# Antibody recognition of MT3158

The target was the uncharacterized *Mycobacterium tuberculosis* protein MT3158: MVRETRVRVARVYEDIDPDDGQRVLVDRIWPHGIRKDDQRVGIWCKDVAPSKELREWYHHQPERFDEFASRYQEELHDSAALAELRKLTGRSVVTPVTATRHVARSHAAVLAQLLNGR

The starting antibody Fv, with heavy (H:) and light (L:) chains each numbered sequentially, was: VH: QVQLQQSGPRLVRPSQTLSLTCAISGDSVSSKQATWSWIRQSPSRGLEWLGRTLYNGKWSDDYAVSVKSRITVNPDTSRNQFTLQLNSVTPEDTALYYCARTKIGTKGDGSGFDYWGQGTLVTVSS VL: QSALTQPASVSGSPGQSITISCTGTSSDIGYYELVSWYQQHPDKAPKVLLYEVSKRPSGVSSRFSGSKSGNTASLTISGLQAEDQADYHCSSVAEDNKVVFGGGTKLTVL

Predicted starting complex, target first:
Amino acid sequence: MVRETRVRVARVYEDIDPDDGQRVLVDRIWPHGIRKDDQRVGIWCKDVAPSKELREWYHHQPERFDEFASRYQEELHDSAALAELRKLTGRSVVTPVTATRHVARSHAAVLAQLLNGR
Amino acid sequence: QVQLQQSGPRLVRPSQTLSLTCAISGDSVSSKQATWSWIRQSPSRGLEWLGRTLYNGKWSDDYAVSVKSRITVNPDTSRNQFTLQLNSVTPEDTALYYCARTKIGTKGDGSGFDYWGQGTLVTVSS
Amino acid sequence: QSALTQPASVSGSPGQSITISCTGTSSDIGYYELVSWYQQHPDKAPKVLLYEVSKRPSGVSSRFSGSKSGNTASLTISGLQAEDQADYHCSSVAEDNKVVFGGGTKLTVL
Repeated sequence: MVRETRVRVARVYEDIDPDDGQRVLVDRIWPHGIRKDDQRVGIWCKDVAPSKELREWYHHQPERFDEFASRYQEELHDSAALAELRKLTGRSVVTPVTATRHVARSHAAVLAQLLNGR
Repeated sequence: QVQLQQSGPRLVRPSQTLSLTCAISGDSVSSKQATWSWIRQSPSRGLEWLGRTLYNGKWSDDYAVSVKSRITVNPDTSRNQFTLQLNSVTPEDTALYYCARTKIGTKGDGSGFDYWGQGTLVTVSS
Repeated sequence: QSALTQPASVSGSPGQSITISCTGTSSDIGYYELVSWYQQHPDKAPKVLLYEVSKRPSGVSSRFSGSKSGNTASLTISGLQAEDQADYHCSSVAEDNKVVFGGGTKLTVL
């Protein structure tokens, strides 16, 4: 099966894919077991991460993802950190990366959709 | 085989600094695949992780919130050991202190505390 | 108190199976799959039984097994033996990379 995707997102622990372009760590807290010089991180943009309150409310419950995405997008309104990420997309492919196991229903997935222009 | 040998005083007066040493054999304190922790145990709080140091081209540390204003964990590569310093102790710091190792990988994996020192009972009292 | 909740005590008879639970918040135990279990006999240092939820180090009996569902991890000891009488502790790597422990469980073999 040939699969094409318009949205790039990865778990930070995965090997770098040549098509990732600029990887950007979008977690507020540095991932467990990742060295500071680890090239899989790319740029660390911690200020784009969801609030602790929103993250704990979501708790990666699949039935809550749509509301999480909506509330997260509200948190990102006028975000300087999001604006910096958008500038990067003008120069290269950008791949948000995260430590969470639940990548497809994560804040990184929401960011990838926003950065791709939907 | 990795062994951790602890040393240090067993009685410390309130307001003083608690200092303990953990000497390592069978591994290196500067191993890029290990972290080095201090953990204490008391009847009232059970096991409590205090902090760690690790080397990844540069030394980095992480400490439990409850003690972060008072704690330092220092590596010593020349003696292959690491130390705990806990400042301004009170009787609530009375506990059995352990050093321990965790082996870490690059894929989000880790061994837990696979080697422990023998323990040092430290009493904080006048 | 402790970030992770364990029952204070459990008991069983030789040959039976017992299970010890370990529950915390999503940030304490639900974020990573880095739960470990330790056995501690009186006057001894803890010894790792399981890591990464269910993995056994070399030399640990297959009678010890682990699982996790949501924010609860479990240690199961099958074929209970007298020497299994000990304290059992769980730990987890929290979302902020700090380590949290359970309060401990005293296992009595009757």

All structures and binding effects were computed rather than measured, and may be mistaken.

## Around target Arg35, His32 and Arg101

The first mutant paired H:Gln33Asp in CDR-H1 with L:Leu34Phe in CDR-L1, and its predicted binding was probably weaker. H:Asp33 formed a salt bridge with target Arg35, where glutamine had made no lasting contact. L:Phe34 kept leucine's packing against target His32 and also reached Tyr13. However, L:Glu33 lost its packing and salt bridge with Arg101, which may have outweighed these gains. The starting design remained the template, the best design so far and the basis for the next mutant.

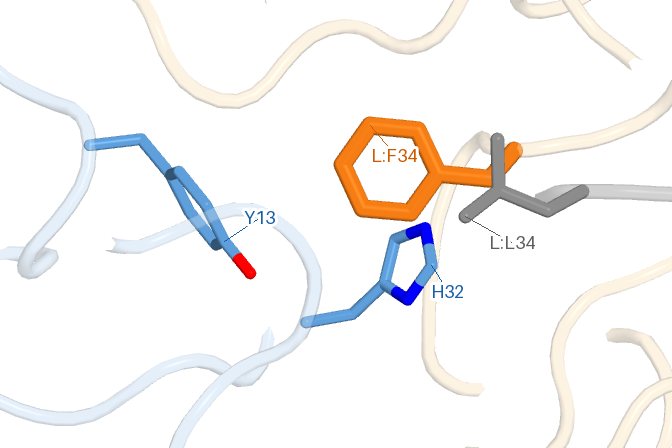
L:Leu34Phe beside Tyr13 and His32, with the old side chain gray, the new one orange and target residues blue. In every panel, a dashed line is a polar contact in that particular model; a bond that most other predictions lack is treated as absent in the text.

Combining the same two changes with H:Thr102Glu in CDR-H3 and L:Glu33Asp in CDR-L1 was predicted to boost binding. The Arg35 bridge and aromatic packing reappeared, but now the shorter L:Asp33 held on to Arg101. H:Glu102 hydrogen-bonded to His32, where threonine had lacked a steady partner. One or both added changes apparently tipped the balance, and all four entered the template.

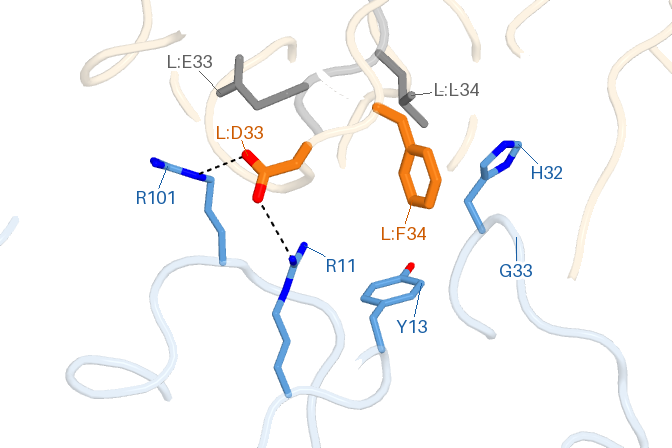
L:Glu33Asp and L:Leu34Phe with target Arg11, Tyr13, His32, Gly33 and Arg101.

With H:Glu102Asp and the CDR-L1 change L:Tyr31Asp, the antibody was expected to be a far weaker binder. H:Asp102, one methylene shorter, only grazed His32 and lost the hydrogen bond. L:Asp31 kept tyrosine's contacts with His60 and the Arg101 backbone, but exchanged packing on Thr100 for packing and a hydrogen bond with His102. Either the shorter reach or the missing ring could have been responsible, and neither change was kept.

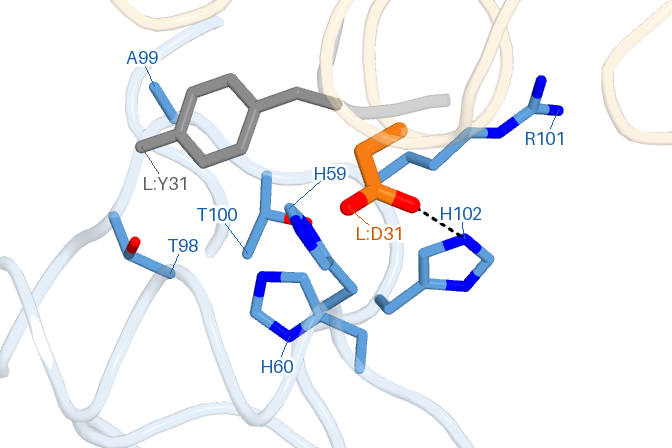
L:Tyr31Asp among target residues including His60, Thr100, Arg101 and His102.

## The target loop from Trp30 to Lys36 and its flanks

A mutant carrying H:Asn56Gln in CDR-H2 and H:Asp109Gly in CDR-H3 slightly outperformed the template in silico. Asparagine had rested against Lys36 alone, whereas the longer glutamine also lay against Arg35 and hydrogen-bonded to the Lys36 backbone. H:Gly109 brushed Tyr13, His32 and Gly33, where aspartate had made no stable contact. The amide's extra reach was a plausible contributor, though it was not tested separately. Both changes were carried forward.

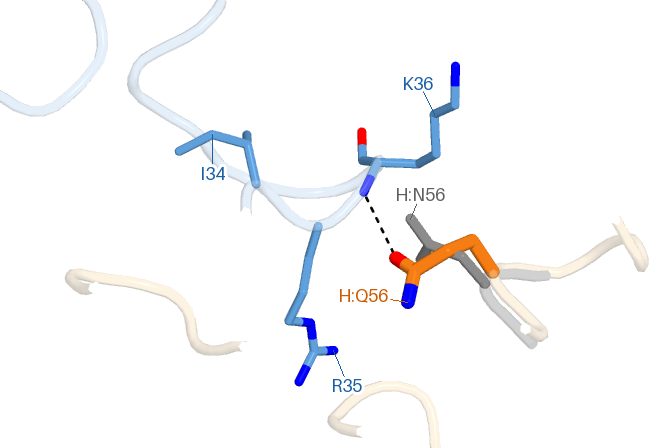
H:Asn56Gln alongside target Ile34, Arg35 and Lys36.

The calculation strongly disfavored H:Arg52Leu in CDR-H2 together with L:Val93Leu in CDR-L3. The faint contact of H:Arg52 with His32 vanished, while L:Leu93 packed against that histidine as valine had. Nearby, L:Tyr32 lost its packing with Tyr13 and His32 and its hydrogen bond to the His32 backbone. The larger L:Leu93 may have crowded this cluster, or the arginine may have supported it. The template was retained.

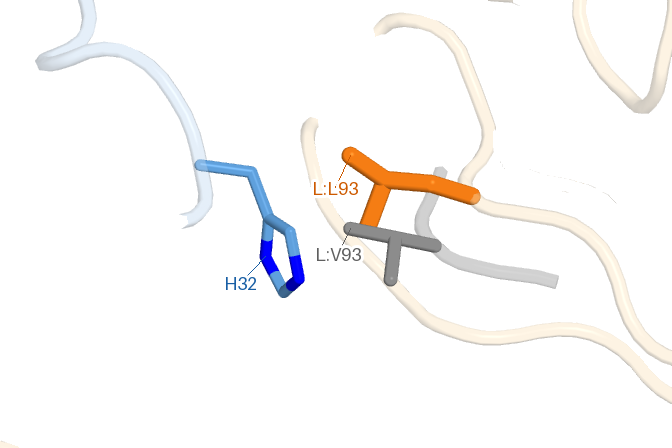
L:Val93Leu next to target His32.

Predicted binding was far weaker with H:Lys32Asp in CDR-H1 and L:Tyr31His. Lysine had only skimmed Arg35, and aspartate engaged it through packing, a backbone hydrogen bond and a salt bridge. Yet H:Asp33 lost its own bridge, so one acid merely replaced another. L:His31 preserved the Thr100 and Arg101 contacts but no longer covered Ala99. This mutant was also set aside, and like the earlier replacement of L:Tyr31, it hinted that the larger ring mattered.

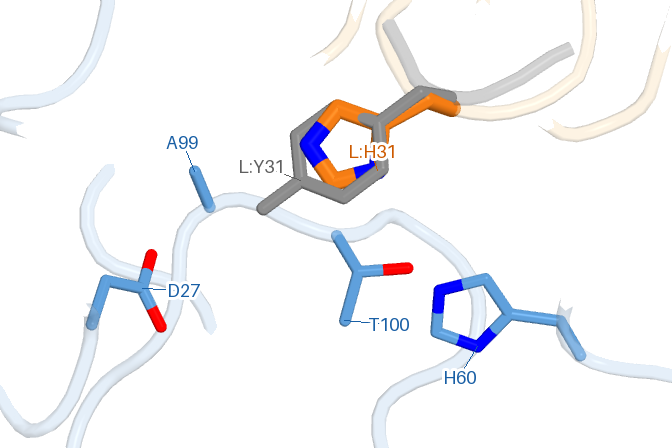
L:Tyr31His with target Asp27, His60, Ala99 and Thr100.

The single change L:Val99Trp in CDR-L3 left predicted binding about the same. Valine had made no consistent contact, whereas the large indole reached His32. Several binder residues already surrounded that histidine, so another may have had little to add. Valine stayed in the template.

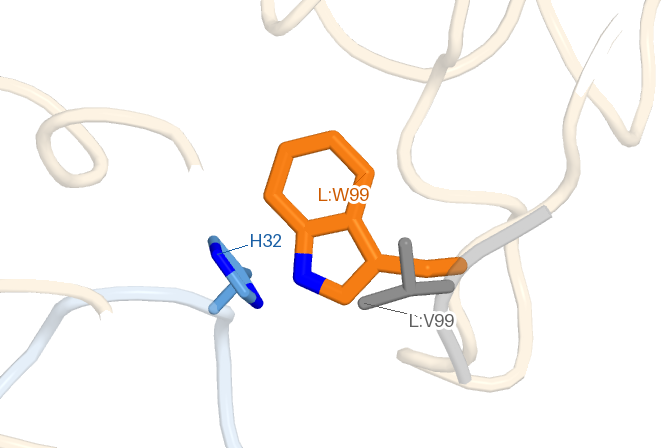
L:Val99Trp beside target His32.

Two CDR-H2 changes, H:Tyr55Asp and the reversion H:Gln56Asn, were predicted to diminish binding. H:Asp55 came only into marginal contact with Lys36, where tyrosine had had no steady partner. H:Asn56 also just grazed Lys36, giving up glutamine's packing and backbone hydrogen bond. Although H:Trp59 gained packing against Trp30, Lys36 and Trp44, L:Glu95 lost its hold on Arg55. The result fitted a preference for the longer amide, and the template stood.

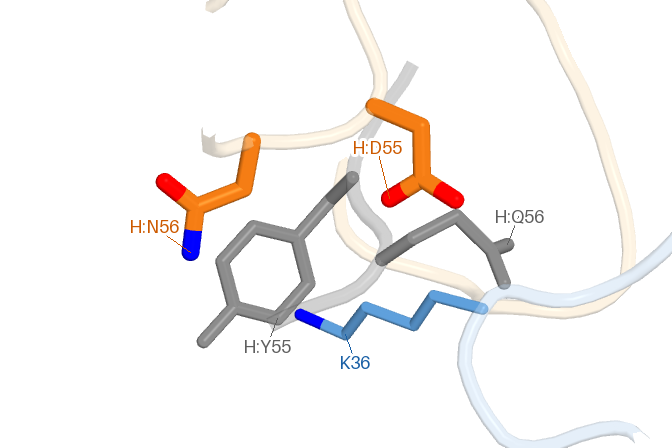
H:Tyr55Asp and H:Gln56Asn near target Lys36, with the old binder overlaid on the new pose.

## CDR-H3 and the Arg40 edge

H:Asp33Glu combined with the CDR-H3 change H:Thr106Ser performed much like the template in silico and was not adopted. Glutamate bridged to Arg35 as aspartate had, suggesting that the flexible arginine could accommodate either length of acid. H:Ser106 lacked the hydrogen bond that threonine's backbone had made to Arg40, while H:Gly109 gained main-chain bonds with His32 and Gly33.

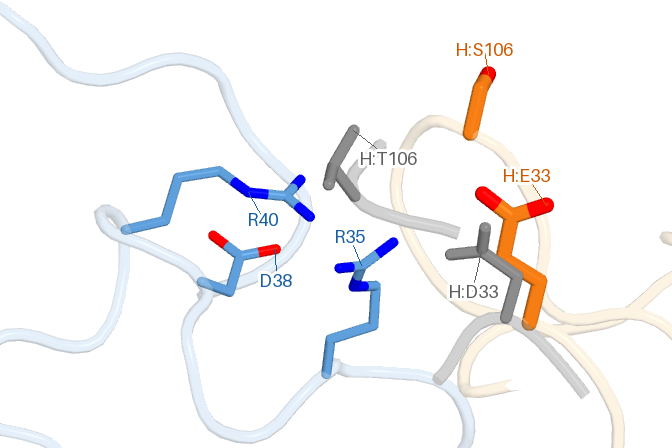
H:Asp33Glu and H:Thr106Ser with target Arg35, Asp38 and Arg40.

The mutant bearing H:Lys58Asp in CDR-H2, H:Glu102Arg, H:Thr106Gly and L:Val99Trp was expected to be a far weaker binder. It could not be placed reliably on the target, so no new contacts could explain the result. In the template, H:Glu102 had bonded to His32 and H:Thr106 to Arg40, while the other two positions had no firm contact. Turning that glutamate into a bulky cation near an arginine-rich surface was a reasonable but unproven suspect. The mutant was dropped.

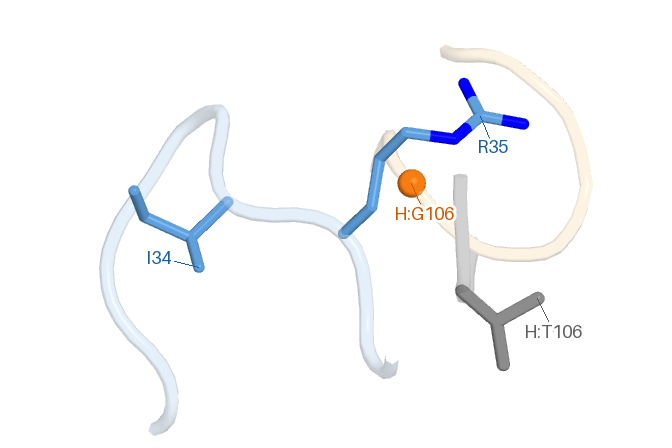
H:Thr106Gly near target Ile34 and Arg35, with the old binder superimposed on the new pose.

On its own, H:Thr106Ser was neither favored nor disfavored by the calculation. The backbone bond to Arg40 again disappeared, and L:Ser27 gained packing against His59. That bond therefore seemed dispensable, though the template was left as it was.

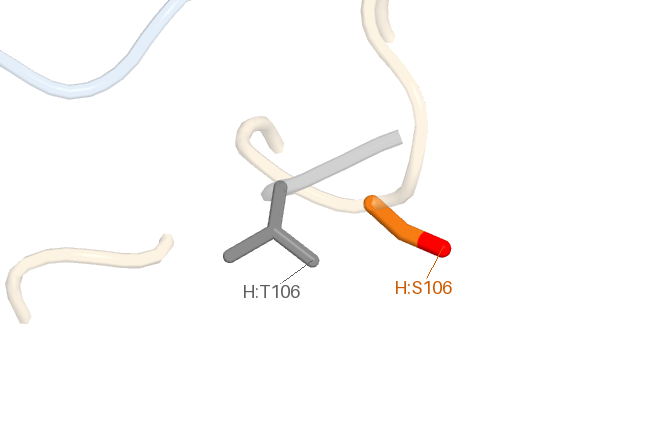
H:Thr106Ser, with the old binder overlaid on the new pose and no target residue close enough to draw.

Predicted binding hardly moved with H:Ser31Asn in CDR-H1, H:Asp33Glu, H:Thr106Gly and L:Glu95Asp in CDR-L3. Neither residue at H:31 engaged the target steadily, H:Glu33 maintained the Arg35 bridge, and H:Gly106 kept the backbone bond to Arg40. L:Asp95 retained the salt bridge with Arg55, on a target helix, but lost glutamate's packing against it. Preserving the charge pairs may have been sufficient, although opposing effects could also have cancelled. The template was unchanged.

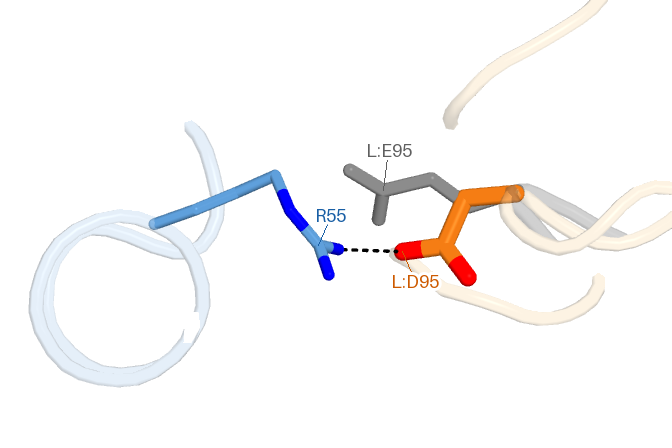
L:Glu95Asp facing target Arg55.

H:Thr106Gly alone was predicted to boost binding slightly. Glycine made only glancing contact with Arg40 in place of threonine's backbone hydrogen bond, so the contacts did not explain the gain. Since serine had been neutral, glycine's greater backbone freedom may have eased the loop's fit, a small benefit that other changes could have masked in the earlier combinations. This mutant became the template.

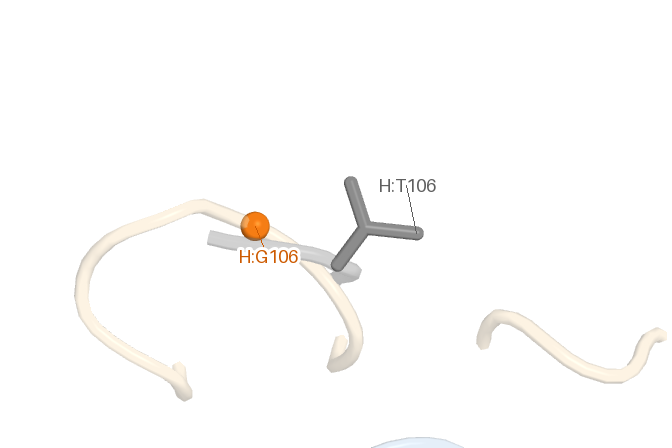
H:Thr106Gly, with the old binder laid over the new pose and no target residue within drawing range.

## The Arg55 helix and the Gly33 backbone

The pair H:Lys32Trp and L:Glu95Ser underperformed by a wide margin in silico. H:Trp32 lay against Trp30 and Lys36 instead of lysine's partner, Arg35. L:Ser95 made a backbone hydrogen bond to Arg55 and engaged His59, but a neutral side chain could not retain the salt bridge. The antibody shifted on the target, losing the H:Asp33 bridge to Arg35 as well. The new contacts apparently could not replace two charge pairs, and the template was kept.

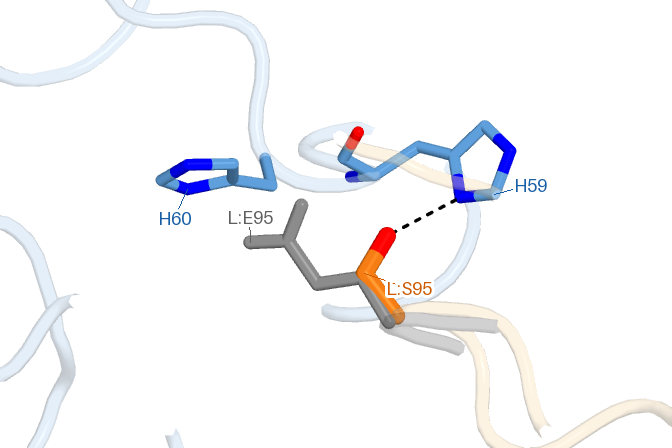
L:Glu95Ser near target His59 and His60, with the old binder superimposed on the new pose.

Four heavy-chain changes, H:Ser31Asn and H:Thr35Ala in CDR-H1, H:Lys58Asp in CDR-H2 and H:Ile104Val in CDR-H3, were heavily disfavored by the calculation. The first three positions had no persistent target contact before or after, and valine packed against Gly33 as isoleucine had, so local contacts offered no explanation. Elsewhere, H:Lys107 lost its salt bridge to Asp15, L:Tyr32 its packing on Ala99 and L:Glu95 its packing on Arg55, perhaps through altered loop shapes. None of the changes was retained.

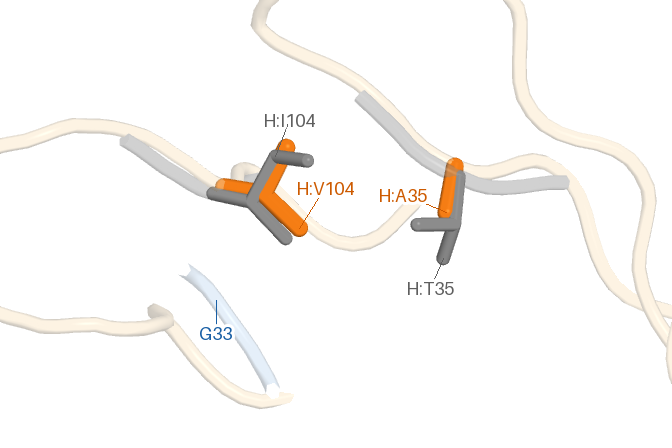
H:Ile104Val and H:Thr35Ala with target Gly33.

H:Gly105Asp in CDR-H3 was expected to give a weaker binder. Glycine had formed a main-chain hydrogen bond with target Gly33, which aspartate scarcely touched, and L:Tyr31 also lost its packing against His60. Adding a side chain probably hindered the close approach of the two backbones, despite a charge that suited the basic surroundings. Glycine stayed.

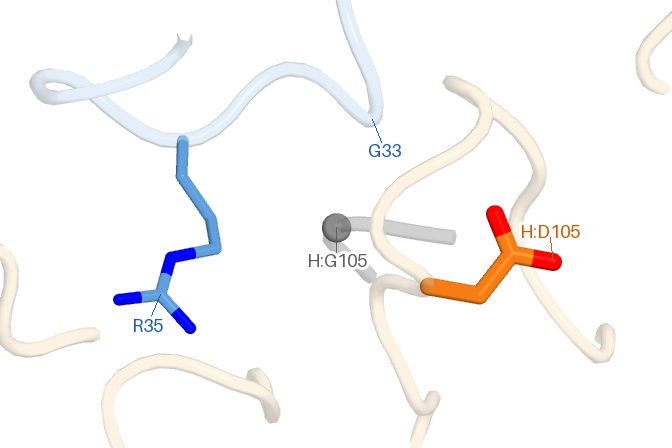
H:Gly105Asp beside target Gly33 and Arg35.

## The whole interface

The best design overall carried H:Gln33Asp, H:Asn56Gln, H:Thr102Glu, H:Thr106Gly, H:Asp109Gly, L:Glu33Asp and L:Leu34Phe. Its predicted binding was far stronger than that of the starting design, and its interface was modelled with confidence.

Its sequence was: VH: QVQLQQSGPRLVRPSQTLSLTCAISGDSVSSKDATWSWIRQSPSRGLEWLGRTLYQGKWSDDYAVSVKSRITVNPDTSRNQFTLQLNSVTPEDTALYYCAREKIGGKGGGSGFDYWGQGTLVTVSS VL: QSALTQPASVSGSPGQSITISCTGTSSDIGYYDFVSWYQQHPDKAPKVLLYEVSKRPSGVSSRFSGSKSGNTASLTISGLQAEDQADYHCSSVAEDNKVVFGGGTKLTVL

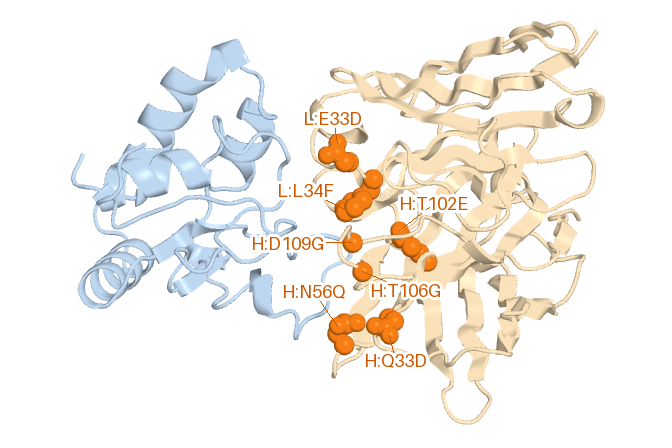
The final complex, with the target pale blue, the binder pale orange and side chains that differ from the start as orange spheres.

The predictions favored a binder that met this target's arginines with well-placed acids: H:Asp33 for Arg35, L:Asp33 for Arg11 and Arg101, and L:Glu95 for Arg55. H:Lys107 supplied the opposite pairing with Asp15. Either acid seemed acceptable at H:33 and L:95, whereas the longer glutamate at H:102 and glutamine at H:56 appeared better suited to reaching His32 and the Lys36 backbone.

The favored designs also enclosed His32 with the aromatic L:Tyr32 and L:Phe34, the compact L:Val93 and the polar L:Asn97, while L:Tyr31 lay against Thr100. In CDR-H3, the calculation preferred glycine at H:105, against the Gly33 backbone, and more mildly at H:106.

It disfavored aspartate at H:105 and mutants that replaced L:Tyr31, H:Glu102 or H:Lys32, enlarged L:Val93, removed the charge at L:95 or reversed it at H:58, although each of those came with other changes. Extra contacts were generally not predicted to help when established salt bridges were lost in exchange.